Supplementary Note: Side-chain replacements in a helical minibinder against a bacterial PTS EIIA type-4 domain

The target was a PTS EIIA type-4 domain-containing protein from Gemmatimonadota bacterium; the sequence used may be one domain of a longer protein. Domains of this family relay phosphoryl groups in bacterial sugar uptake.

Target sequence: MSDQPLVRGVIVGHGDMPRGLVDAVRRIVGDAAEGLEAVSNDAKGPDVLLRELDAAAGEGLAIVFVDLQAGSCGTAAAYACRGRALRAVICGVNLPMLLDFVFHRELSMDALVPRLVESGRAAIRAAPASG

Starting binder, a minibinder of 94 residues: HKELKEFFDKSIEFLDEILKNDEFEKDDKDFVEIISENFKQIKNSKHIIEKAKDLASVYPLLEKELKELNKELKEKSGKDFKVPTYEELKKLVQ

Computed backbone of the complex, before any changes:
């Protein structure tokens, strides 16, 4: 049976950054953004942060998008994936990566994660390219 | 900042010993790999104090986990590391 559940996306980060990224995706693509959820580390002890992150990721396939690998949010993401074979972490999230994510949530995790890393990196460009 | 870099150097050394040991499960090694990269990025940052303060907010939980992993490492390899404590980290970022 070719029944592929859609991958969830959870953004964990400092301040309003996760909500801001979800809001930006929604303004650009509308309801396709429904696969993303925001979790901020603001005003939370570590236990609350982990519980919210775990709940947002759910029991199925999920990618935890982290603002910075270094620090509390990267640590929380590591815990969220511990003992959870269906979850993966991507650090250094950006808006182009998330736009690519919301339209490719049907892909397998093995295909999706490398694709998103490539998409995020490819979008980072200086302008003008020569100066 | 020298002492803070040493805090992370010791921690990274310990984590590397786990990553080298083929008797640790993939789930443990995946977790340790993420934490090791986390610490390397803090150590090498121009903003090491600020990033270490951010890490400190979750370090009591992490210290407990690292001590569990050290107990396993001692059982598997005979090596015994001194896991740096939250109190040490807190003092270094004040």
């Amino acid at each position: 049976m070719s029944d592929q559940p859609l991958v969830r996306g959870v953004i964990v980060g400092h301040g309003d950054m996760p909500r801001g990224l979800v809001d930006a995706v929604r303004r650009i693509v509308g309801d396709a953004a429904e696969g993303l959820e925001a979790v901020s580390n603001d005003a939370k002890g570590p236990d609350v942060l982990l519980r919210e992150l775990d709940a947002a990721a759910g029991e199925g396939l999920a990618i935890v998008f982290v603002d910075l690998q270094a620090g509390s949010c990267g640590t929380a993401a590591a815990y969220a994936c511990r003992g959870r074979a269906l979850r993966a972490v991507i650090c250094g999230v950006n808006l182009p990566m998330l736009l690519d994510f919301v339209f490719h949530r049907e892909l397998s995790m093995d295909a999706l994660v490398p694709r998103l890393v490539e998409s995020g990196r490819a979008a980072i460009r200086a302008a003008p390219a020569s100066g | 900042h020298k002492e803070l870099k040493e805090f992370f150097d010791k921690s990274i050394e310990f984590l590397d010993e786990i990553l080298k040991n083929d008797e640790f499960e993939k789930d443990d090694k995946d977790f340790v790999e993420i934490i090791s990269e986390n610490f390397k990025q803090i150590k090498n940052s121009k903003h090491i104090i600020e990033k270490a303060k951010d890490l400190a907010s979750v370090y009591p939980l992490l210290e407990k986990e690292l001590k569990e992993l050290n107990k396993e490492l001692k059982e598997k390899s005979g090596k015994d590391f001194k896991v740096p404590t939250y109190e040490e980290l807190k003092k270094l970022v004040q």

The target site combined a helical surface (Pro46, Asp47, Leu49, Leu50, Ser72 to Ala76, Ala78, Tyr79, Cys81) with loop residues His14, Asn41, Leu68 to Gly71 and Arg82 to Arg84, plus Val89 from a strand. It therefore offered small nonpolar patches, exposed backbone and a positive charge at Arg82. The binder met it with two helices. On helix 2, Asp27 and Asp28 faced Gly83 and Arg82, Phe31, Ile34 and Ile35 covered the region around Ala78, and Asn38, Gln41 and Ile42 lay along Gln69 to Gly71. On helix 3, Asp54 hydrogen-bonded to His14 and Ser72, Leu55, Val58, Leu61 and Leu62 supplied nonpolar contacts, and Glu65 paired with Arg82. Structures and outcomes alike were computed; no effect described here has been tested at the bench.

1. Under Asp27 to Glu with Asn38 to Phe, both on helix 2, predicted affinity for the target went down sharply. Asn38 had hydrogen-bonded to the backbone of Gln69 and Gly71 and to Thr75. Phe38 only made nonpolar contact with Gln69, Ala70, Gly74 and Thr75, and Glu27 lost the bond to the Gly83 backbone. Phe cannot replace an amide's hydrogen bonds, which probably contributed. The starting design remained the current lead.

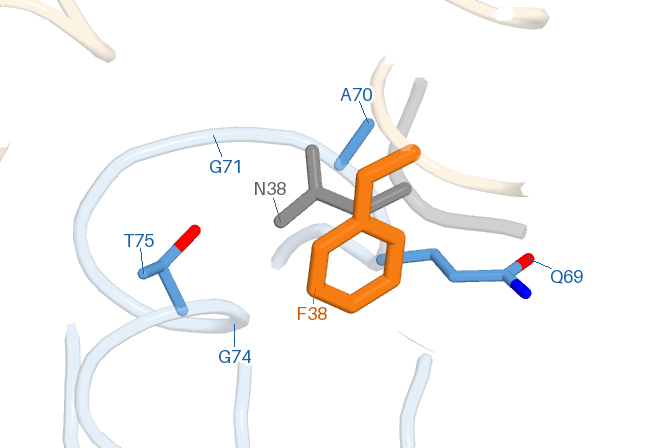
Close-up of Asn38 to Phe, with the old side chain gray, the new one orange and target residues Gln69, Ala70, Gly71, Gly74 and Thr75 blue. Here and below, any dashes link polar atoms that lie close in one sampled model; the text counts only contacts that most of the models share.

2. Our model estimated that Ile42 to Leu (helix 2) with Leu69 to Asn (helix 3) left binding about the same. Leu42 kept the contact with target Ala70, as expected for a nonpolar side chain of equal size. Leu69 had only grazed Arg82, and Asn69 made no lasting contact, so little was at stake there. The mutant was not carried forward.

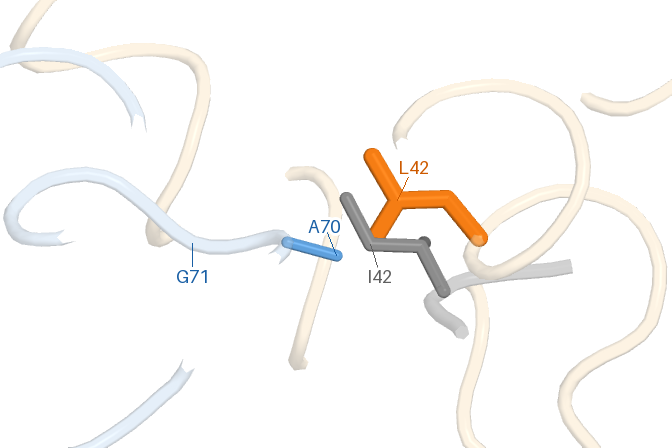
Close-up of Ile42 to Leu beside target residues Ala70 and Gly71.

3. The variant with Lys51 to Leu and Leu61 to Ile, both on helix 3, showed better predicted binding and became the current lead. Lys51 had only brushed target Ala70, whereas Leu51 settled against it. Ile61 kept Leu61's contacts with Leu50 and Tyr79, including the hydrogen bond from its own backbone to Tyr79, and added Pro46 and Asp47. Exchanging a charged side chain for a nonpolar one beside alanine is a plausible source of the gain, but the two replacements were not separated.

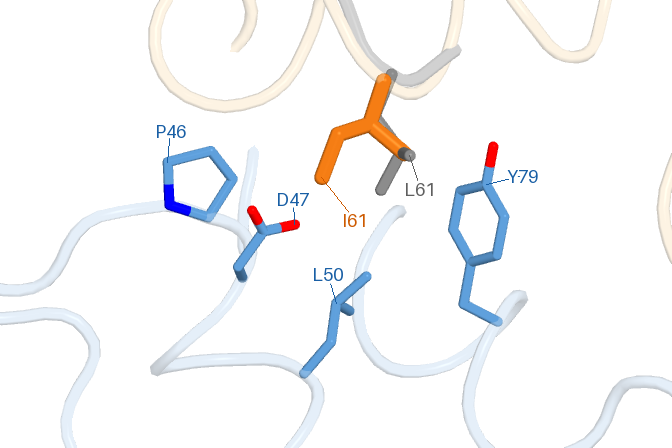
Close-up of Leu61 to Ile with target residues Pro46, Asp47, Leu50 and Tyr79.

4. Gln41 to Glu (helix 2) combined with Leu69 to Pro (helix 3) was expected to hurt binding badly. Gln41 had hydrogen-bonded to target Gln69; Glu41 lost that bond and rested on Ala70. Pro69 gave up a marginal contact with Arg82. Proline is generally disruptive within a helix, and the new charge at position 41 had no oppositely charged partner among its contacts, so either change could be to blame. The lead was unchanged.

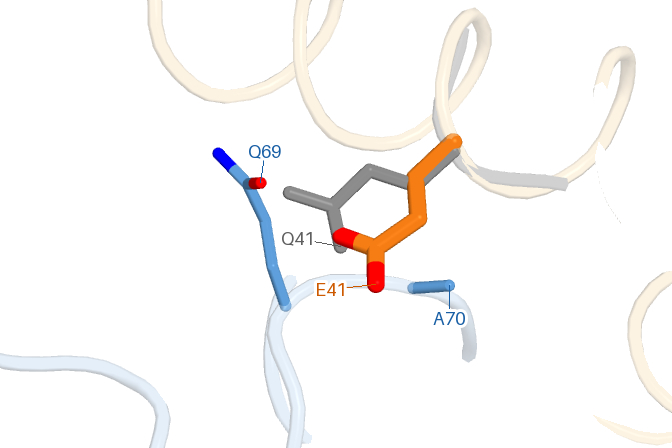
Close-up of Gln41 to Glu with target residues Gln69 and Ala70.

5. The predicted binding call for Phe31 to Leu with Gln41 to Arg, both on helix 2, was a large loss. Leu31 still touched Ala78, Tyr79 and Arg82, as Phe31 had, but without an aromatic ring. Arg41 lay against Gln69 and Ala70 and no longer hydrogen-bonded to Gln69. The smaller side chain at 31 and the unpaired charge at 41 are both possible causes. The previous lead was kept.

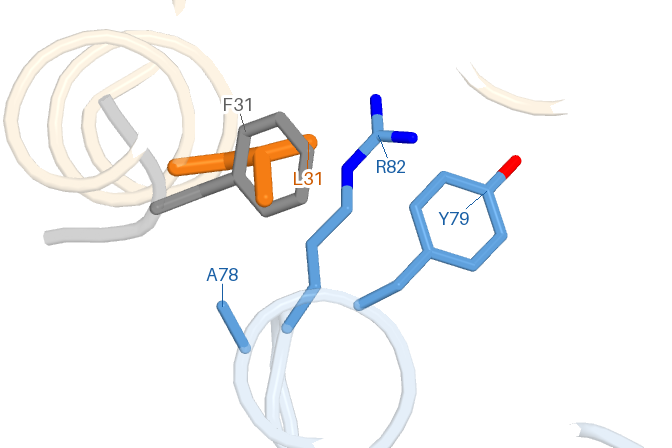
Close-up of Phe31 to Leu with target residues Ala78, Tyr79 and Arg82.

6. Under Asp28 to Ala with Phe31 to Tyr, again on helix 2, predicted affinity for the target went down clearly. Asp28 had formed a salt bridge with Arg82, which Ala28 could only graze. Neighbouring Asp27 picked up a salt bridge to the same arginine, evidently without full compensation. Tyr31 kept Ala78 and Arg82 but lost Tyr79. Removing a negative charge beside Arg82 probably mattered, though the tyrosine may have contributed. The lead stood.

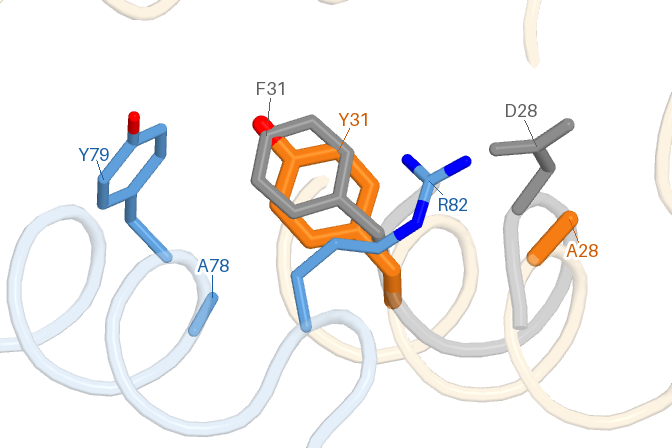
Close-up of Asp28 to Ala and Phe31 to Tyr with target residues Ala78, Tyr79 and Arg82.

7. Our model estimated that Phe31 to Trp with Ile42 to Lys, both on helix 2, greatly diminished binding. In the lead, Phe31 covered Ala78, Tyr79 and Arg82, and Ile42 sat on Ala70. The complex was not predicted reliably enough to read the new contacts, so they cannot explain the result. A charged lysine is a poor match for alanine, but that remains a guess. This mutant was dropped.

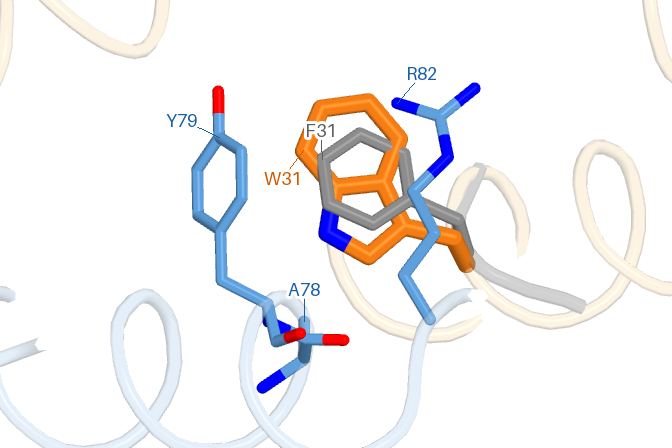
Phe31 to Trp, with the variant laid onto the earlier design's pose, near target residues Ala78, Tyr79 and Arg82.

8. The variant with Ile42 to Leu (helix 2) and Leu51 to Ile (helix 3) showed poorer predicted binding, by a plain margin. Both new side chains still rested on target Ala70, exactly as the old ones had. Elsewhere, Asp27 lost its hydrogen bond to the Gly83 backbone, while Asn38 gained one to Gln69. The direct contacts do not explain the drop. Leu51 stayed in the lead.

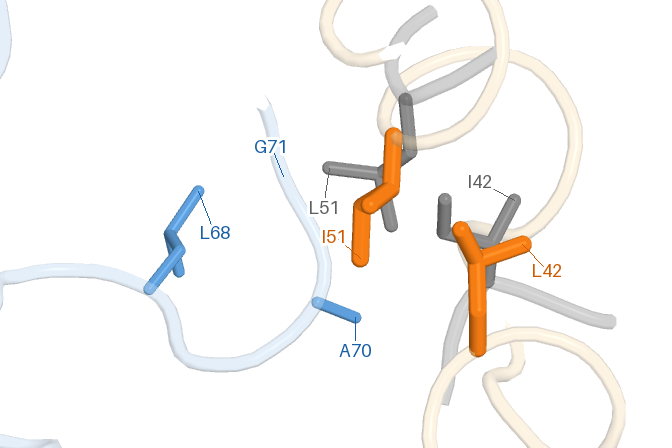
Close-up of Ile42 to Leu and Leu51 to Ile with target residues Leu68, Ala70 and Gly71.

9. Leu55 to Phe with Glu65 to Leu, both on helix 3, seemed likely to hurt binding severely, according to the model. Leu55 had touched Gly71; Phe55 moved to Thr75 instead. Leu65 still lay against Tyr79 and Arg82 but could not form the salt bridge that Glu65 had made with Arg82. Loss of that charge pairing is a reasonable partial explanation, with the bulkier residue at 55 another candidate. The lead did not change.

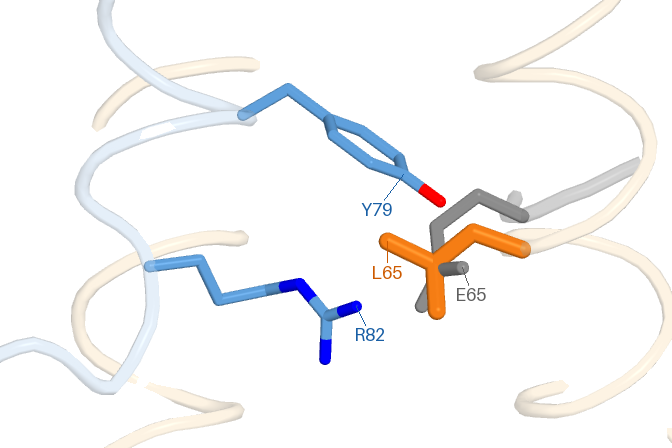
Close-up of Glu65 to Leu with target residues Tyr79 and Arg82.

10. The predicted binding call for Leu62 to Val with Leu69 to Tyr, both on helix 3, was a large loss. Val62 grazed Thr75 and Tyr79 much as Leu62 had, and Tyr69 even gained a hydrogen bond to Arg82. Asp27, however, lost its bond to the Gly83 backbone, and Ile35 lost Ala78. The contacts at the replaced positions do not account for so large a fall. The lead was retained.

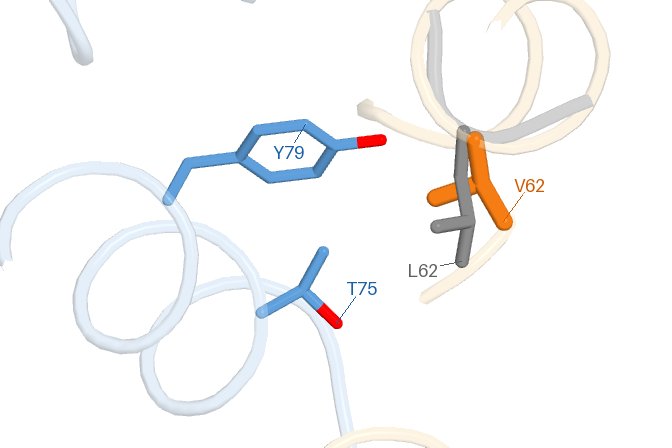
Close-up of Leu62 to Val with target residues Thr75 and Tyr79.

11. Under Asn38 to Tyr with Gln41 to His, both on helix 2, predicted affinity for the target went down sharply. Tyr38 kept a hydrogen bond to the Gln69 backbone but lost those to the Gly71 backbone and to Thr75. His41 gave up its predecessor's hydrogen bond to Gln69 and sat on Ala70. Tyrosine's bulk probably suited this spot less well than compact asparagine, though His41 may share the blame. The lead was unaltered.

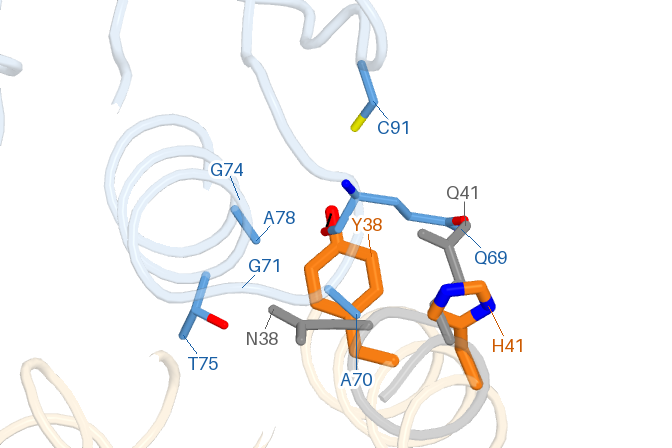
Close-up of Asn38 to Tyr and Gln41 to His with target residues Gln69, Ala70, Gly71, Gly74, Thr75, Ala78 and Cys91.

12. Our model estimated that Leu51 to Tyr with Leu55 to Phe, both on helix 3, strongly diminished binding. Leu51 had rested on Ala70 and Leu55 on Gly71. Tyr51 made only glancing contact with Leu68 and Ala70, and Phe55 did no better with Ser72 and Thr75. Large aromatic rings may simply be oversized for the small residues here. The lead went forward without them.

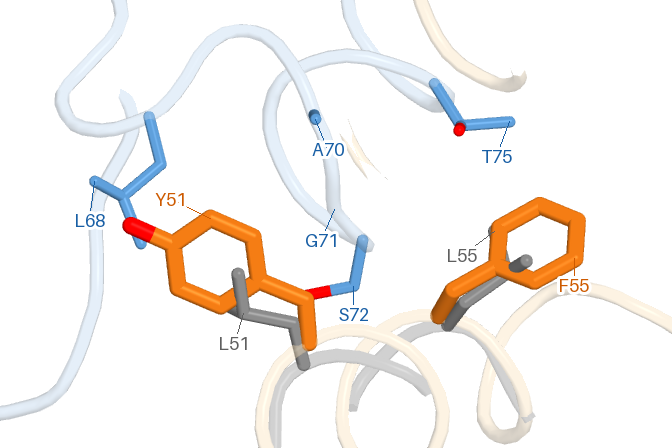
Close-up of Leu51 to Tyr and Leu55 to Phe with target residues Leu68, Ala70, Gly71, Ser72 and Thr75.

13. The variant with Glu37 to Lys and Ile42 to Met, both on helix 2, showed much poorer predicted binding. Met42 kept the contact with Ala70, but Lys37 only skimmed Gln69, where Glu37 had made fuller contact. Nearby, Gln41 exchanged its bond to Gln69 for one to the Ala70 backbone, and Leu55 lost Gly71. The charge reversal at 37 is one possible cause; the pair leaves it unproven. The lead held.

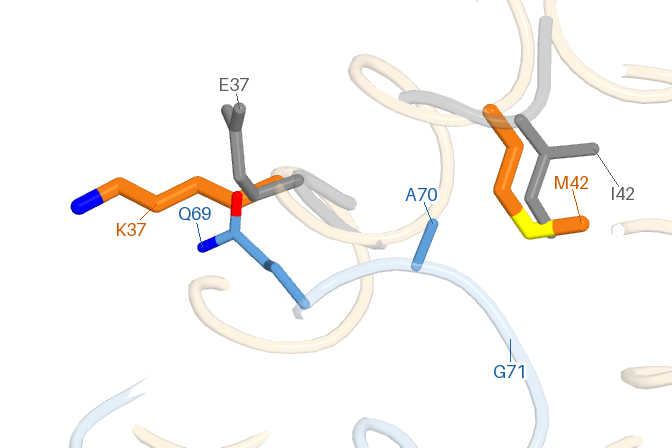
Close-up of Glu37 to Lys and Ile42 to Met with target residues Gln69, Ala70 and Gly71.

14. Leu55 to His with Leu69 to Gln, both on helix 3, was expected to hurt binding badly. Leu55's contact with Gly71 gave way to faint touches on Gly71, Ser72 and Thr75. Gln69 grazed Arg82 just as Leu69 had. The more polar histidine probably made a weaker nonpolar contact than leucine, although the partner replacement prevents certainty. The lead kept both leucines.

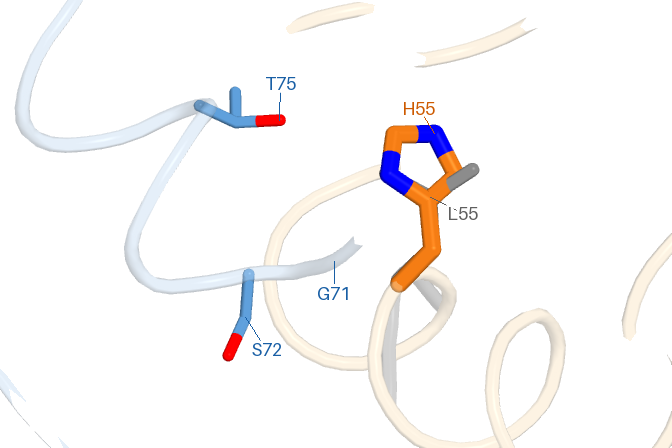
Close-up of Leu55 to His with target residues Gly71, Ser72 and Thr75.

15. The predicted binding call for Leu62 to Trp with Glu65 to Gln, both on helix 3, was a large loss. Trp62 pressed on Thr75, whereas Leu62 had lightly touched both Thr75 and Tyr79. Gln65 kept Tyr79 and hydrogen-bonded to Arg82, but a neutral side chain cannot form the salt bridge Glu65 had made. That missing charge, the bulky tryptophan or both may explain the fall. The lead remained in place.

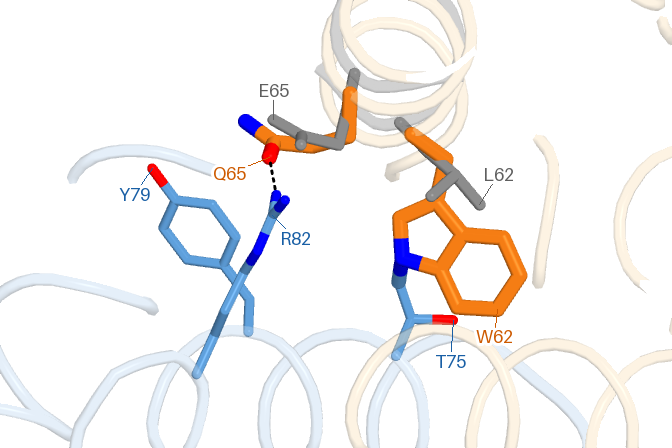
Close-up of Leu62 to Trp and Glu65 to Gln with target residues Thr75, Tyr79 and Arg82.

16. Under Gln41 to Arg (helix 2) with Leu69 to Tyr (helix 3), predicted affinity for the target went down sharply. Here Arg41 kept the hydrogen bond to Gln69 and lay against it, and Tyr69 gained one to Arg82. These local contacts look favorable and do not explain the outcome, although Asp27 lost its bond to the Gly83 backbone. An unpaired charge at 41 remains a possible cost. The lead was not replaced.

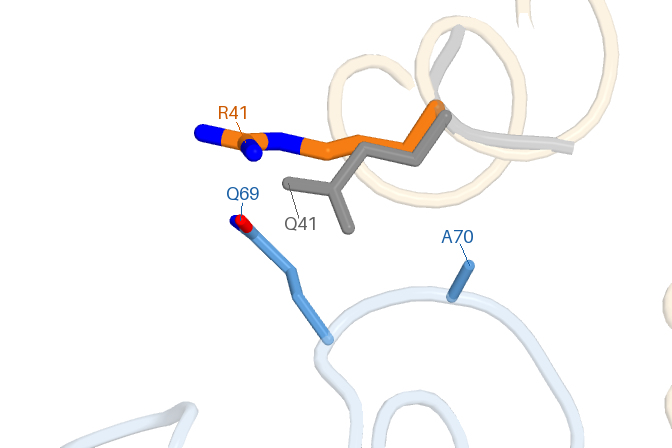
Close-up of Gln41 to Arg with target residues Gln69 and Ala70.

17. Our model estimated that Glu25 to Asp, in a loop, with Val58 to Met, on helix 3, boosted binding by a plain margin, and the mutant became the current lead. Position 25 touched nothing on the target before or after. Val58 had contacted Pro46, Ser72 and Thr75; Met58 kept all three and added Leu50 and Ala76. The longer nonpolar side chain is the likelier contributor, though Asp25 was not tested alone.

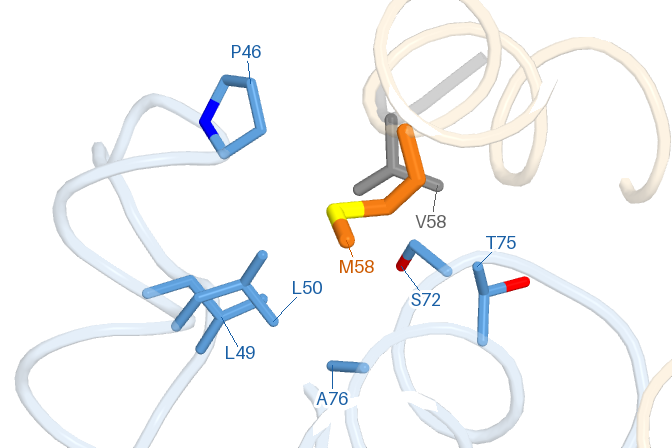
Close-up of Val58 to Met with target residues Pro46, Leu49, Leu50, Ser72, Thr75 and Ala76.

18. The variant with Ser57 to Asp and Leu62 to Ile, both on helix 3, showed clearly poorer predicted binding. Asp57 brushed Pro46 but lost Ser57's light touch on Ser72. Ile62 rested on Thr75 rather than on Tyr79, where Leu62 had been. A new charge beside proline and the altered contact at 62 are both plausible costs. The lead was left as it stood.

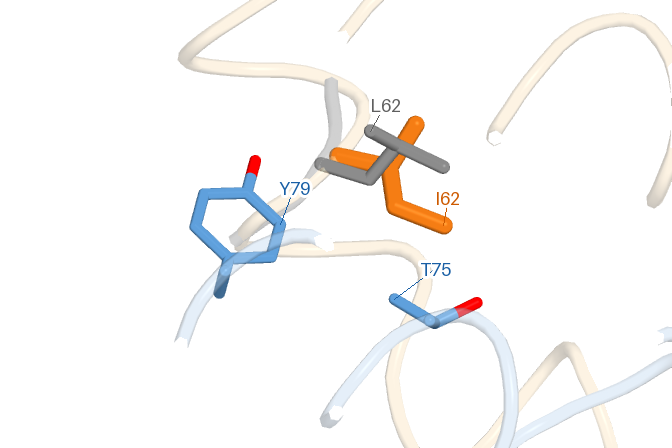
Close-up of Leu62 to Ile with target residues Thr75 and Tyr79.

The overall best design was therefore the mutant from paragraph 17, carrying Glu25 to Asp, Lys51 to Leu, Val58 to Met and Leu61 to Ile. It was predicted to bind far better than the starting design, with a confidently modelled interface.

Final binder: HKELKEFFDKSIEFLDEILKNDEFDKDDKDFVEIISENFKQIKNSKHIIELAKDLASMYPILEKELKELNKELKEKSGKDFKVPTYEELKKLVQ

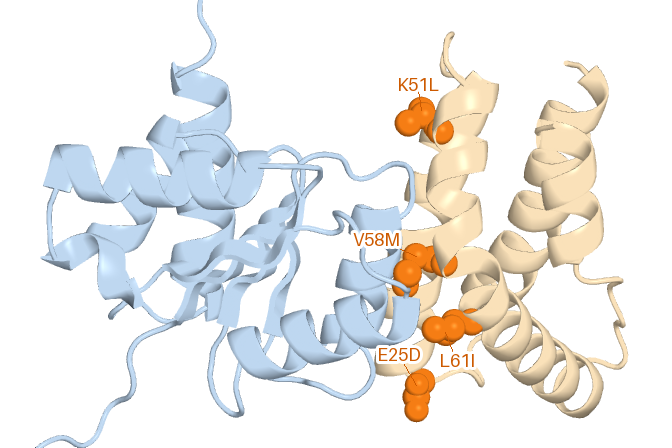
The whole final complex, with the target pale blue, the binder pale orange and the side chains that differ from the start as orange spheres.

Taken together, the predictions favor a binder that matches this target's small nonpolar patches closely and reserves charge for Arg82. On helix 3, they favor leucine at 51 and 55 against Ala70 and Gly71, methionine at 58 across Pro46, Leu50 and Ala76, and isoleucine at 61 near Pro46 and Tyr79. Leucine at 62 outlasted valine, tryptophan and isoleucine, though always in paired tests. On helix 2, they favor phenylalanine at 31, compact asparagine at 38, neutral glutamine at 41 and a nonpolar residue at 42, where leucine was tolerated in one pair. Acidic residues at 28 and 65 suit Arg82, and Asp27 adds a bond to the Gly83 backbone. Asp54, which bonds to His14 and Ser72, was never varied. The patterns to avoid are aromatic rings at 38, 51 and 55, charge at 41, and loss of the acids facing Arg82. Because every mutant combined two replacements, these remain preferences of the model, not isolated effects.